# Substitutions in a minibinder against a VapC family toxin

The target is a type II toxin-antitoxin system VapC family toxin from Pseudomonadota: MIGIDTNVLVRYLVQDEPQQSAKATKLMESFTNEAQGFISITVLLETTWVLERAYKVGRYDIGQVVNTLLRTSALEIQDADQVHLAVRRFEMATCGFADCLLVEQGRANGCHHTLTFDKKALSAGMVVKWTSGVEPEQEE

The starting design is a 74-residue minibinder: MSEEIKKEIKETMKELRKSPDLKEKLKLAEKLIPLNKELRKLGDPDDSPFNLFFLRGIVDKHVIKKEIKKEEER

Co-folded model of the target and the binder:
């Protein structure tokens, strides 16, 4: 199993540097079920951020990229179940993918809720006010 | 039926790689998307090369549109 850095994945997806993109393409297409590539959550978040900010990829296509990576059997995605749930949350939300993943990571670790100062993140299921206890916020 | 779709995806990828025309590249990248969706509907086993080609279609259309805009601004 071989770990894939953000630069390798972005070179493959964007094809912006001919020599490195050709090498990234060879590497990505060489993975099999028996010799997988590994994509960490860090790489996934960095990649989606680059696609969104630098290349203006819309939220529907961001979701399709992540979902397709999850469906690719030659790739092992870190915490794939959490990422799967985050994609589903993202499809219903109006905020960024990272907010949806933060909520699902918190839920997988026993968090009652995830706090934010950003009302846009309410659509991911975050809350904007908290108490000093473990009780969830009564409003969304 | 799935072999015909797979063959067309592979040919489309070859043409995308070697086309010098940005507007033709855009058409080819956009063509990959419905072809891969059709392959998924047929219920074929996961075929990682075709999932990777689908990713290329999704992202290439955005990258190529950005390059077309740059050329129109000159």
């Amino acid at each position: 199993m071989i770990g894939i850095d953000t630069n390798v994945l972005v070179r493959y997806l964007v094809q912006d540097e001919p020599q490195q993109s050709a090498k990234a393409t060879k590497l990505m297409e060489s993975f099999t079920n028996e010799a997988q590539g590994f994509i960490s959550i860090t790489v996934l978040l960095e990649t989606t951020w680059v696609l969104e900010r630098a290349y203006k990829v819309g939220r529907y296509d961001i979701g399709q990229v992540v979902n397709t990576l999850l469906r690719t059997s030659a790739l092992e995605i870190q915490d794939a179940d959490q990422v799967h749930l985050a994609v589903r949350r993202f499809e219903m939300a109006t905020c960024g993918f990272a907010d949806c993943l933060l909520v699902e990571q918190g839920r997988a670790n026993g968090c009652h809720h995830t706090l934010t100062f950003d009302k846009k993140a309410l659509s991911a299921g975050m809350v904007v006010k908290w108490t000093s206890g473990v009780e969830p916020e009564q409003e969304e | 039926m799935s072999e015909e779709i797979k063959k067309e995806i592979k040919e489309t990828m070859k043409e995308l790689r070697k086309s010098p025309d940005l507007k033709e590249k855009l058409k080819l990248a956009e063509k990959l998307i419905p072809l891969n969706k059709e392959l998924r509907k047929l219920g074929d086993p996961d075929d990682s090369p075709f999932n990777l080609f689908f990713l290329r279609g999704i992202v290439d259309k955005h990258v190529i549109k950005k390059e077309i805009k740059k050329e129109e601004e000159r």

The binder works mainly through its third helix. Its Leu52, Leu55, Val59 and Val63 lie along a largely hydrophobic surface that includes target Tyr12, Leu13, Val14, Met28, Leu51, Tyr55, Val65 and Leu69. Polar contacts flank this stretch: binder Ser48 hydrogen bonds to target Ser73 and Ala74 at one end, and binder Lys61 and His62 meet target Asp61 toward the other.

All structures and outcomes here come from computation rather than measurement. Each variant is made from, and compared with, the best design so far, called the reference.

(1) Under D60Q, the interface is predicted to become much stronger. On helix 3, binder Asp60 only grazes target Leu13 and Val14, whereas Gln60 hydrogen bonds to both backbones and rests against target Gln15. Glutamine probably helps because it reaches farther and, unlike aspartate, can donate hydrogen bonds to carbonyls. This variant becomes the reference.

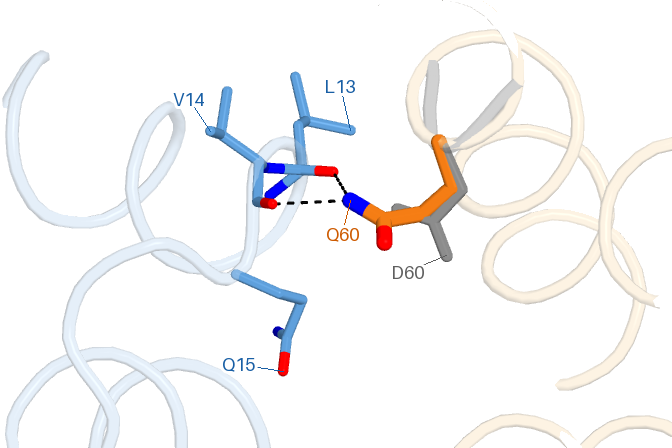
D60Q beside target Leu13, Val14 and Gln15, with the old side chain gray, the new one orange and target residues blue. Only one of the repeated predictions is pictured each time, with dashes for its possible hydrogen bonds; the text counts only contacts that most of the models share.

(2) With K37L/S48R/N51L, the result is a far looser predicted binder than the reference. Binder Arg48 touches target Ala74 but loses the serine's hydrogen bonds to that loop. Binder Leu51 still covers target Thr68 and Thr72, without the asparagine's bond to the target Arg71 backbone, and position 37 loses a marginal contact. The missing hydrogen bonds are a plausible cause, though no substitution is isolated.

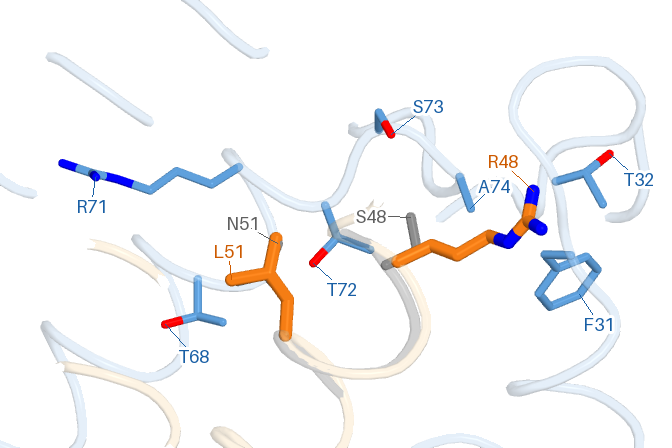
S48R and N51L near target Thr68, Arg71, Thr72, Ser73 and Ala74.

(3) The computed consequence of F54M is preserved binding. Binder Phe54 lies against target Thr68, while methionine merely brushes it and target Gln64, and binder Ile58 picks up target Val65. The ring seems dispensable, but replacing it brings no advantage, so the reference stays.

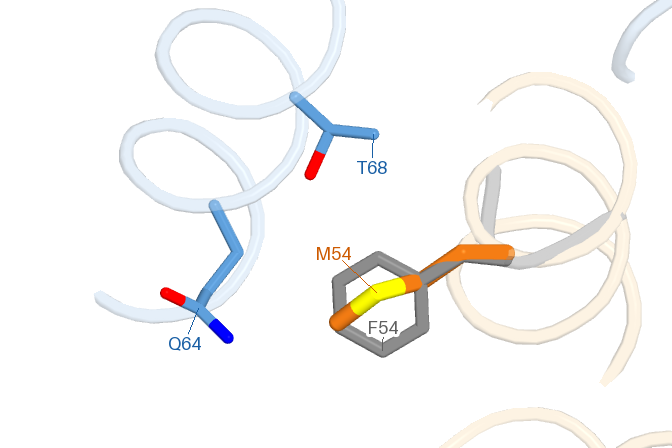
F54M beside target Gln64 and Thr68.

(4) On this prediction, M13R/V63K would make binding much weaker. Position 13, on helix 1, has no stable target contact either way. Binder Lys63 gains a hydrogen bond to the target Val14 backbone but gives up the valine's contact with target Tyr55, and binder Gln60 loses both its backbone bonds. Those losses may explain the drop, although the two substitutions cannot be separated here.

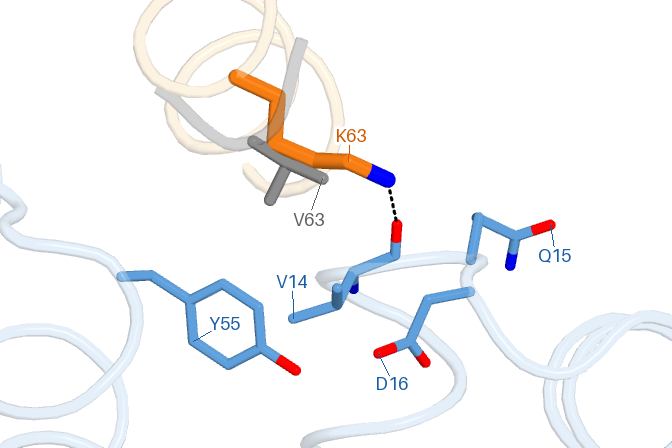
V63K among target Val14, Gln15, Asp16 and Tyr55.

(5) Under S48V/I58F, the interface is expected to become far weaker. In the reference, binder Ser48 bonds to target Ser73 and Ala74, and binder Ile58 sits against target Asp61 and Gln64. The variant cannot be placed reliably on the target, so its contacts are unknown. Losing the hydroxyl or crowding position 58 are only possible explanations.

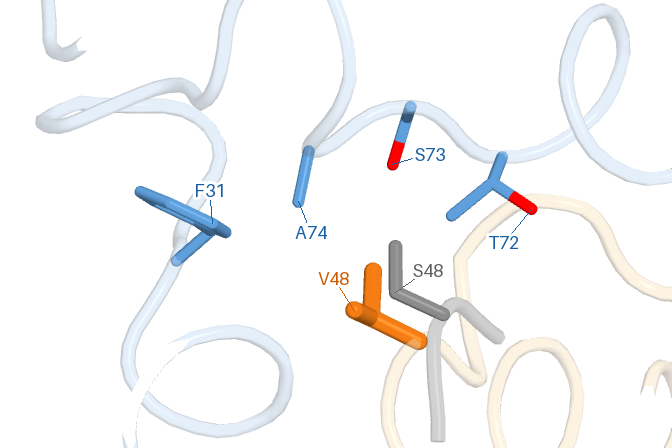
S48V with target Phe31, Thr72, Ser73 and Ala74.

(6) L55I/H62Y/K66E yields a binder modelled to be about as tight as the reference. Binder Ile55 keeps the leucine's partners, target Leu13, Val65, Thr68 and Leu69. Binder Tyr62 retains the histidine's contacts with target Val57 and Asp61, adding target Lys56 and a bond to the target Gly58 backbone. Binder Glu66, however, loses the lysine's bond to the target Ala54 backbone. Gains and losses may cancel, and the variant is not kept.

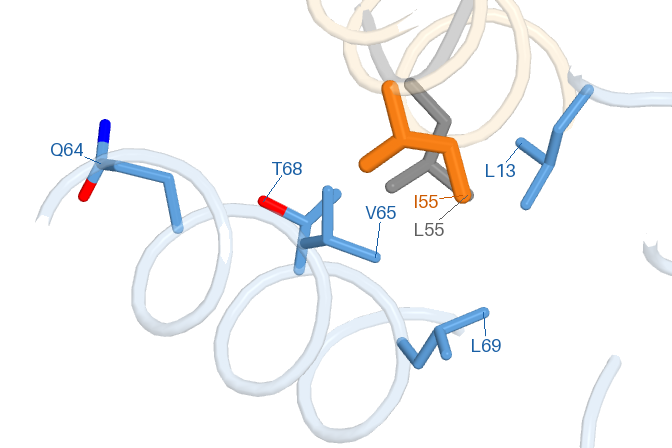
L55I among target Leu13, Val65, Thr68 and Leu69.

(7) The predicted consequence of D46E is essentially unchanged binding. In the binder loop before helix 3, aspartate scarcely reaches target Arg71, while the longer glutamate lies against it. Despite the opposite charges, no salt bridge appears, which may be why the closer approach buys little.

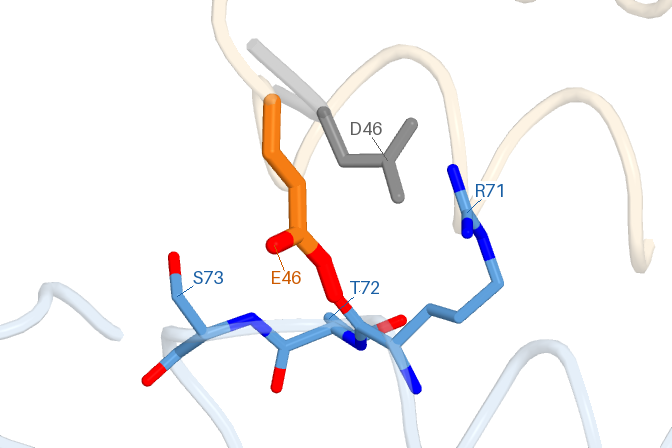
D46E near target Arg71, Thr72 and Ser73.

(8) By this calculation, L55I/R56F/H62Y would make binding stronger. Binder Ile55 and Tyr62 make the same contacts as in variant 6, and binder Phe56 takes over the arginine's place against target Tyr12 and Gln15. An uncharged ring may suit that aromatic neighbour better. Yet this variant differs from variant 6 in keeping binder Lys66 too, so phenylalanine cannot take sole credit. All three substitutions enter the reference.

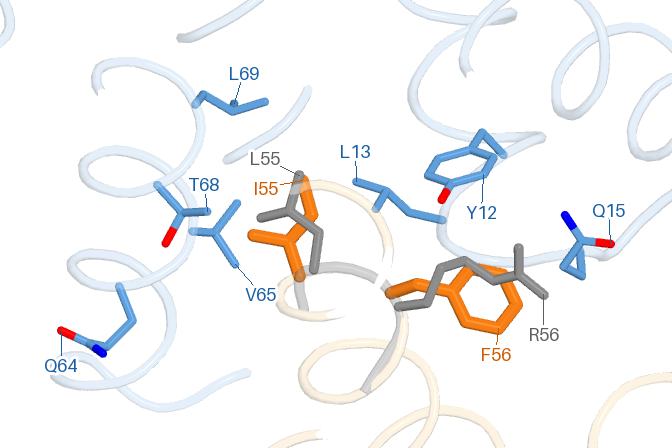
L55I and R56F with target Tyr12, Leu13, Gln15, Val65, Thr68 and Leu69.

(9) Under F54Y, the modelled interface becomes neither stronger nor weaker. Either ring rests on target Thr68, and the added hydroxyl finds no hydrogen bond partner on the target in this structure.

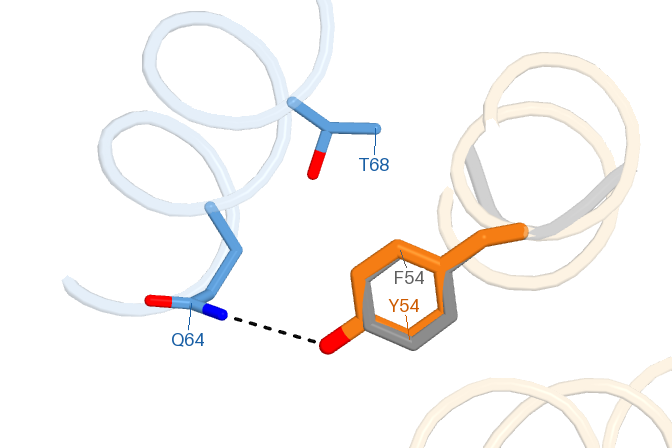
F54Y beside target Gln64 and Thr68.

(10) With E73A, the expected result is as tight a binder as the reference. This position lies near the end of helix 3, beyond the site, and neither glutamate nor alanine makes a lasting contact with the target.

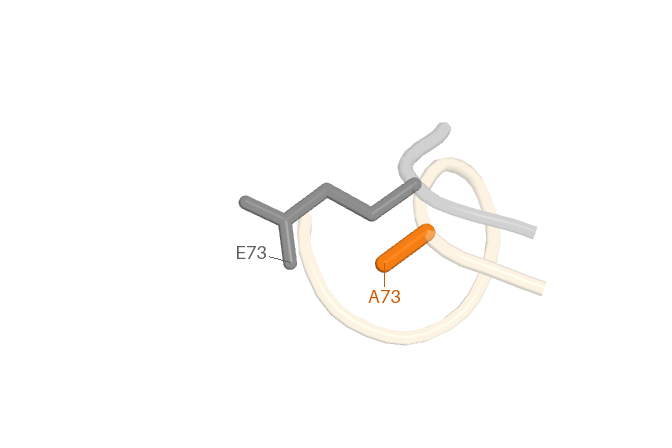
E73A, with no target residue close enough to be drawn.

(11) The computed consequence of Y62R is weakened binding. Binder Arg62 still lies along target Lys56 and Val57, but the tyrosine's hydrogen bonds to target Gly58 and Asp61 disappear, as does the salt bridge from binder Lys61 to that aspartate. A positive charge looks attractive beside an acid, yet the shape of a ring apparently fits better here.

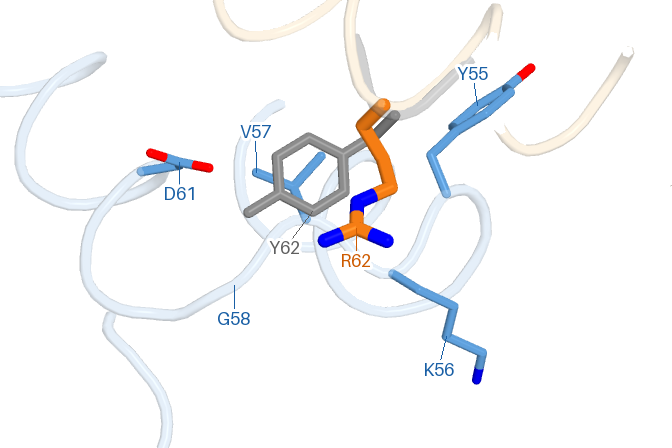
Y62R beside target Lys56, Val57, Gly58 and Asp61.

(12) On this prediction, N36Y/P49I would make binding stronger. Neither original residue holds a steady target contact. Binder Tyr36, on helix 2, now skims target Thr68 and Arg71, while binder Ile49, early in helix 3, settles against target Glu29. Binder Asn51 gains a hydrogen bond to target Thr72, although bonds from binder Arg40 and the binder Leu52 backbone are lost. Broader coverage at the rim may be the benefit, with each substitution's share unknown. Both are carried forward.

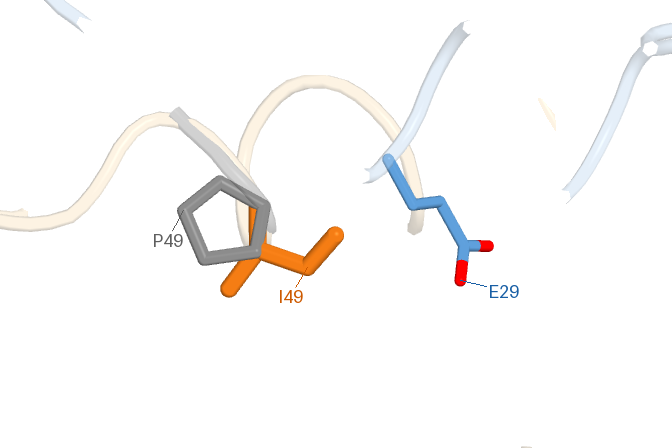
P49I next to target Glu29.

(13) Under R17K/Y62F, predicted interface strength stays about level. Binder Lys17 preserves the arginine's salt bridge from helix 1 to target Glu29. Binder Phe62 loses the tyrosine's hydrogen bonds but remains against target Lys56, Val57 and Asp61. Together with variant 11, this suggests that the ring matters more than its hydroxyl.

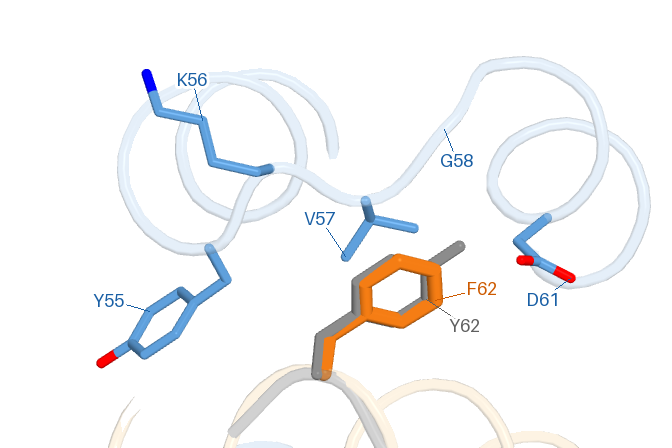
Y62F beside target Lys56, Val57, Gly58 and Asp61.

(14) V63K alone gives a binder computed to be about as tight as the reference. Binder Val63 touches target Val14 and Tyr55. Lysine keeps the tyrosine contact, presumably through its aliphatic stem, and hydrogen bonds to the backbone of target Val14 and Gln15. In contrast to variant 4, binder Gln60 keeps its bonds.

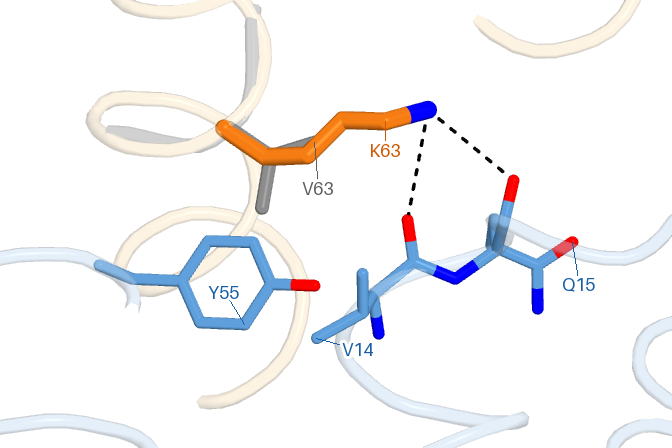
V63K among target Val14, Gln15 and Tyr55.

(15) The expected consequence of M13R/F53Y is preserved binding. Binder Arg13 comes just within reach of target Thr25 and Glu29. Binder Tyr53 only grazes that glutamate, which the phenylalanine lies firmly against, and binder Arg17 loses its salt bridge to it. These rim contacts seem to contribute little.

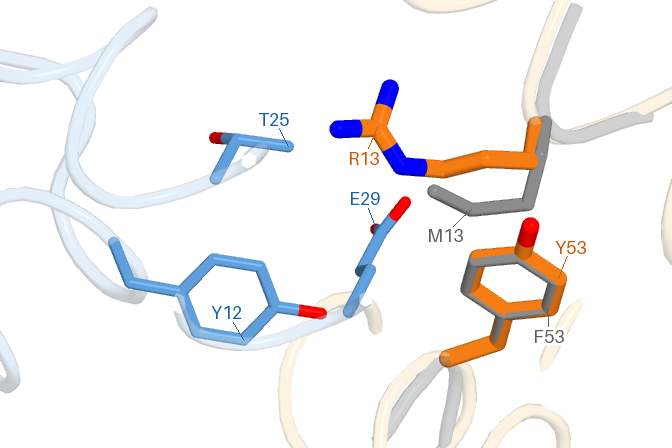
F53Y and M13R near target Tyr12, Thr25 and Glu29.

(16) As modelled, M13R alone would make binding no different. Where methionine has no stable contact, binder Arg13 forms a salt bridge with target Glu29, but binder Arg17 gives up its own. The glutamate appears simply to exchange partners.

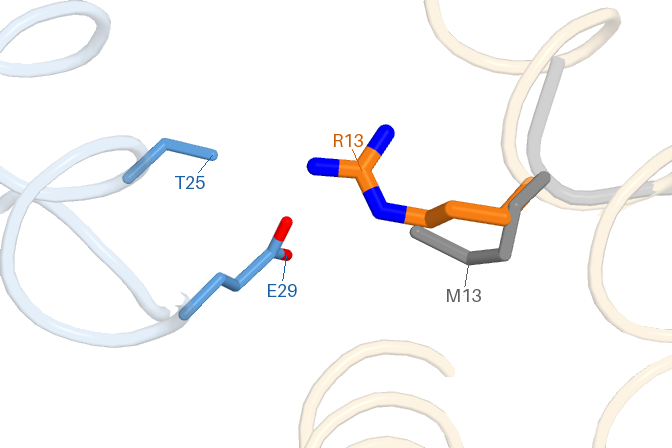
M13R near target Thr25 and Glu29.

(17) Under L52K, the interface is predicted to become weaker. Binder Leu52 nestles against target Tyr12, Met28 and Glu29. Lysine trades that packing for a hydrogen bond to the target Met28 backbone, and binder Ile55 loses touch with target Leu13. The new bond probably cannot repay the lost hydrophobic contact.

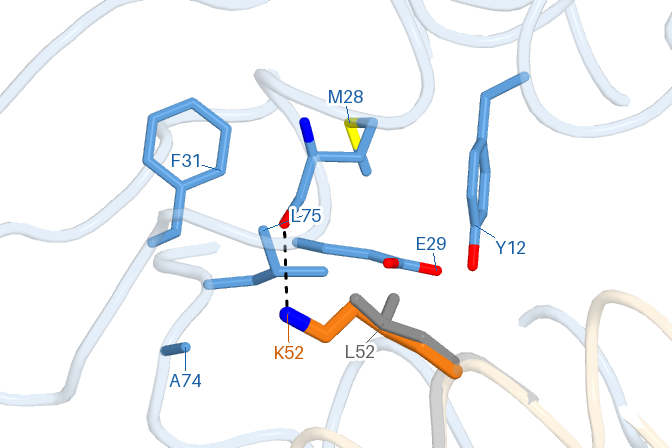
L52K among target Tyr12, Met28, Glu29 and Phe31.

(18) With M13R/V63K on the present reference, the result is an equally tight predicted binder. Binder Arg13 again replaces Arg17 as the partner of target Glu29, while binder Lys63 keeps target Tyr55 and bonds to the target Gln15 backbone. The same pair is very costly in variant 4, where the tyrosine contact and the binder Gln60 bonds vanish. Their survival here may explain the difference, so the surrounding sequence evidently matters.

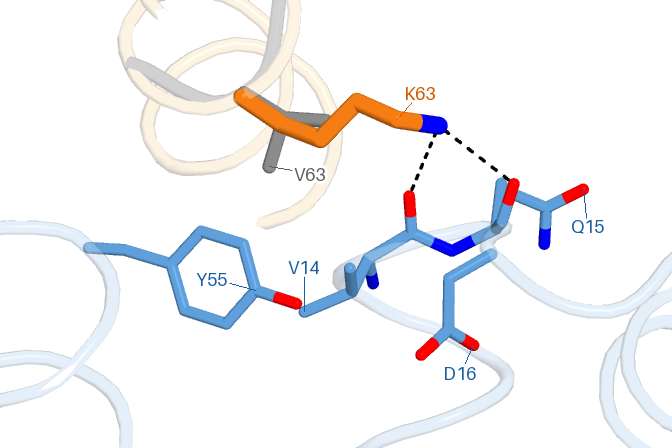
V63K among target Val14, Gln15, Asp16 and Tyr55.

(19) The computed consequence of F54Y on this reference is preserved binding. The ring stays on target Thr68, and this time the tyrosine also hydrogen bonds to target Gln64. Such a bond may gain little over those both groups could make with water, and phenylalanine is retained.

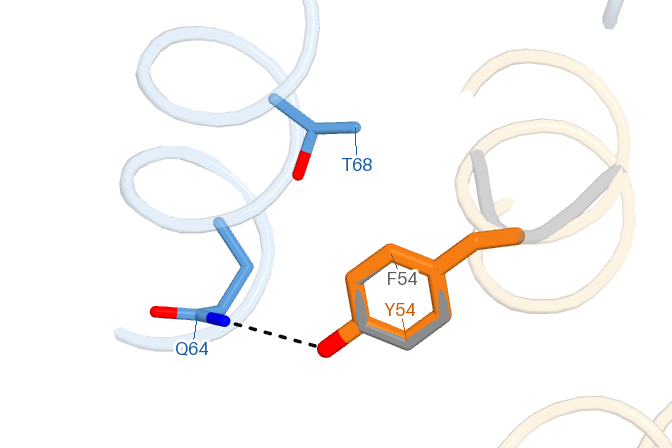
F54Y beside target Gln64 and Thr68.

The best design is variant 12, which carries N36Y/P49I/L55I/R56F/D60Q/H62Y and is predicted to bind far better than the start: MSEEIKKEIKETMKELRKSPDLKEKLKLAEKLIPLYKELRKLGDPDDSIFNLFFIFGIVQKYVIKKEIKKEEER

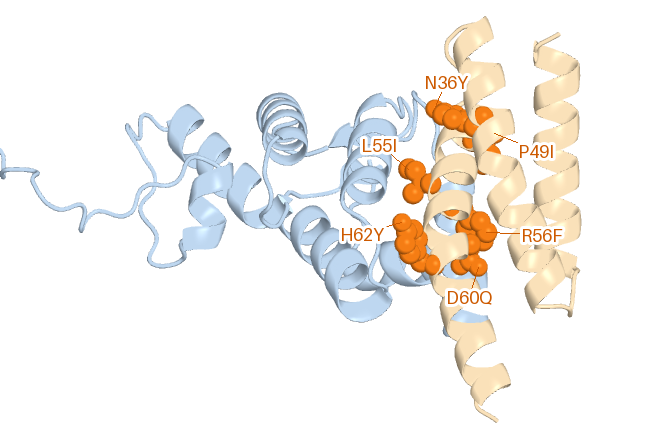
The final complex, with the target pale blue, the binder pale orange and the side chains that differ from the start as orange spheres.

For this target, the predictions favor a helix with a hydrophobic face and well-placed polar groups at its edges. Binder Leu52, Ile55 and Val59 form the centre, covering target Tyr12, Leu13, Met28, Leu51, Val65 and Leu69. The clearest single gain is glutamine at binder position 60, bonded to the backbone of target Leu13 and Val14. Position 62 favors an aromatic ring against target Lys56, Val57 and Asp61, with the hydroxyl apparently optional. Binder Ile55, Phe56, Tyr36 and Ile49 belong to improved designs, but are supported only in combination, as is keeping the polar Ser48, Asn51 and Lys66.

The predictions argue against lysine at binder position 52, aspartate at 60 and arginine at 62, and both variants that replace Ser48, alongside other changes, fare much worse. Lysine at 63 is tolerated where binder Gln60 keeps its bonds and target Tyr55 stays covered. The substitutions tried at binder positions 17, 46, 53, 54 and 73 make little difference, and another arginine near target Glu29 merely takes over an existing salt bridge.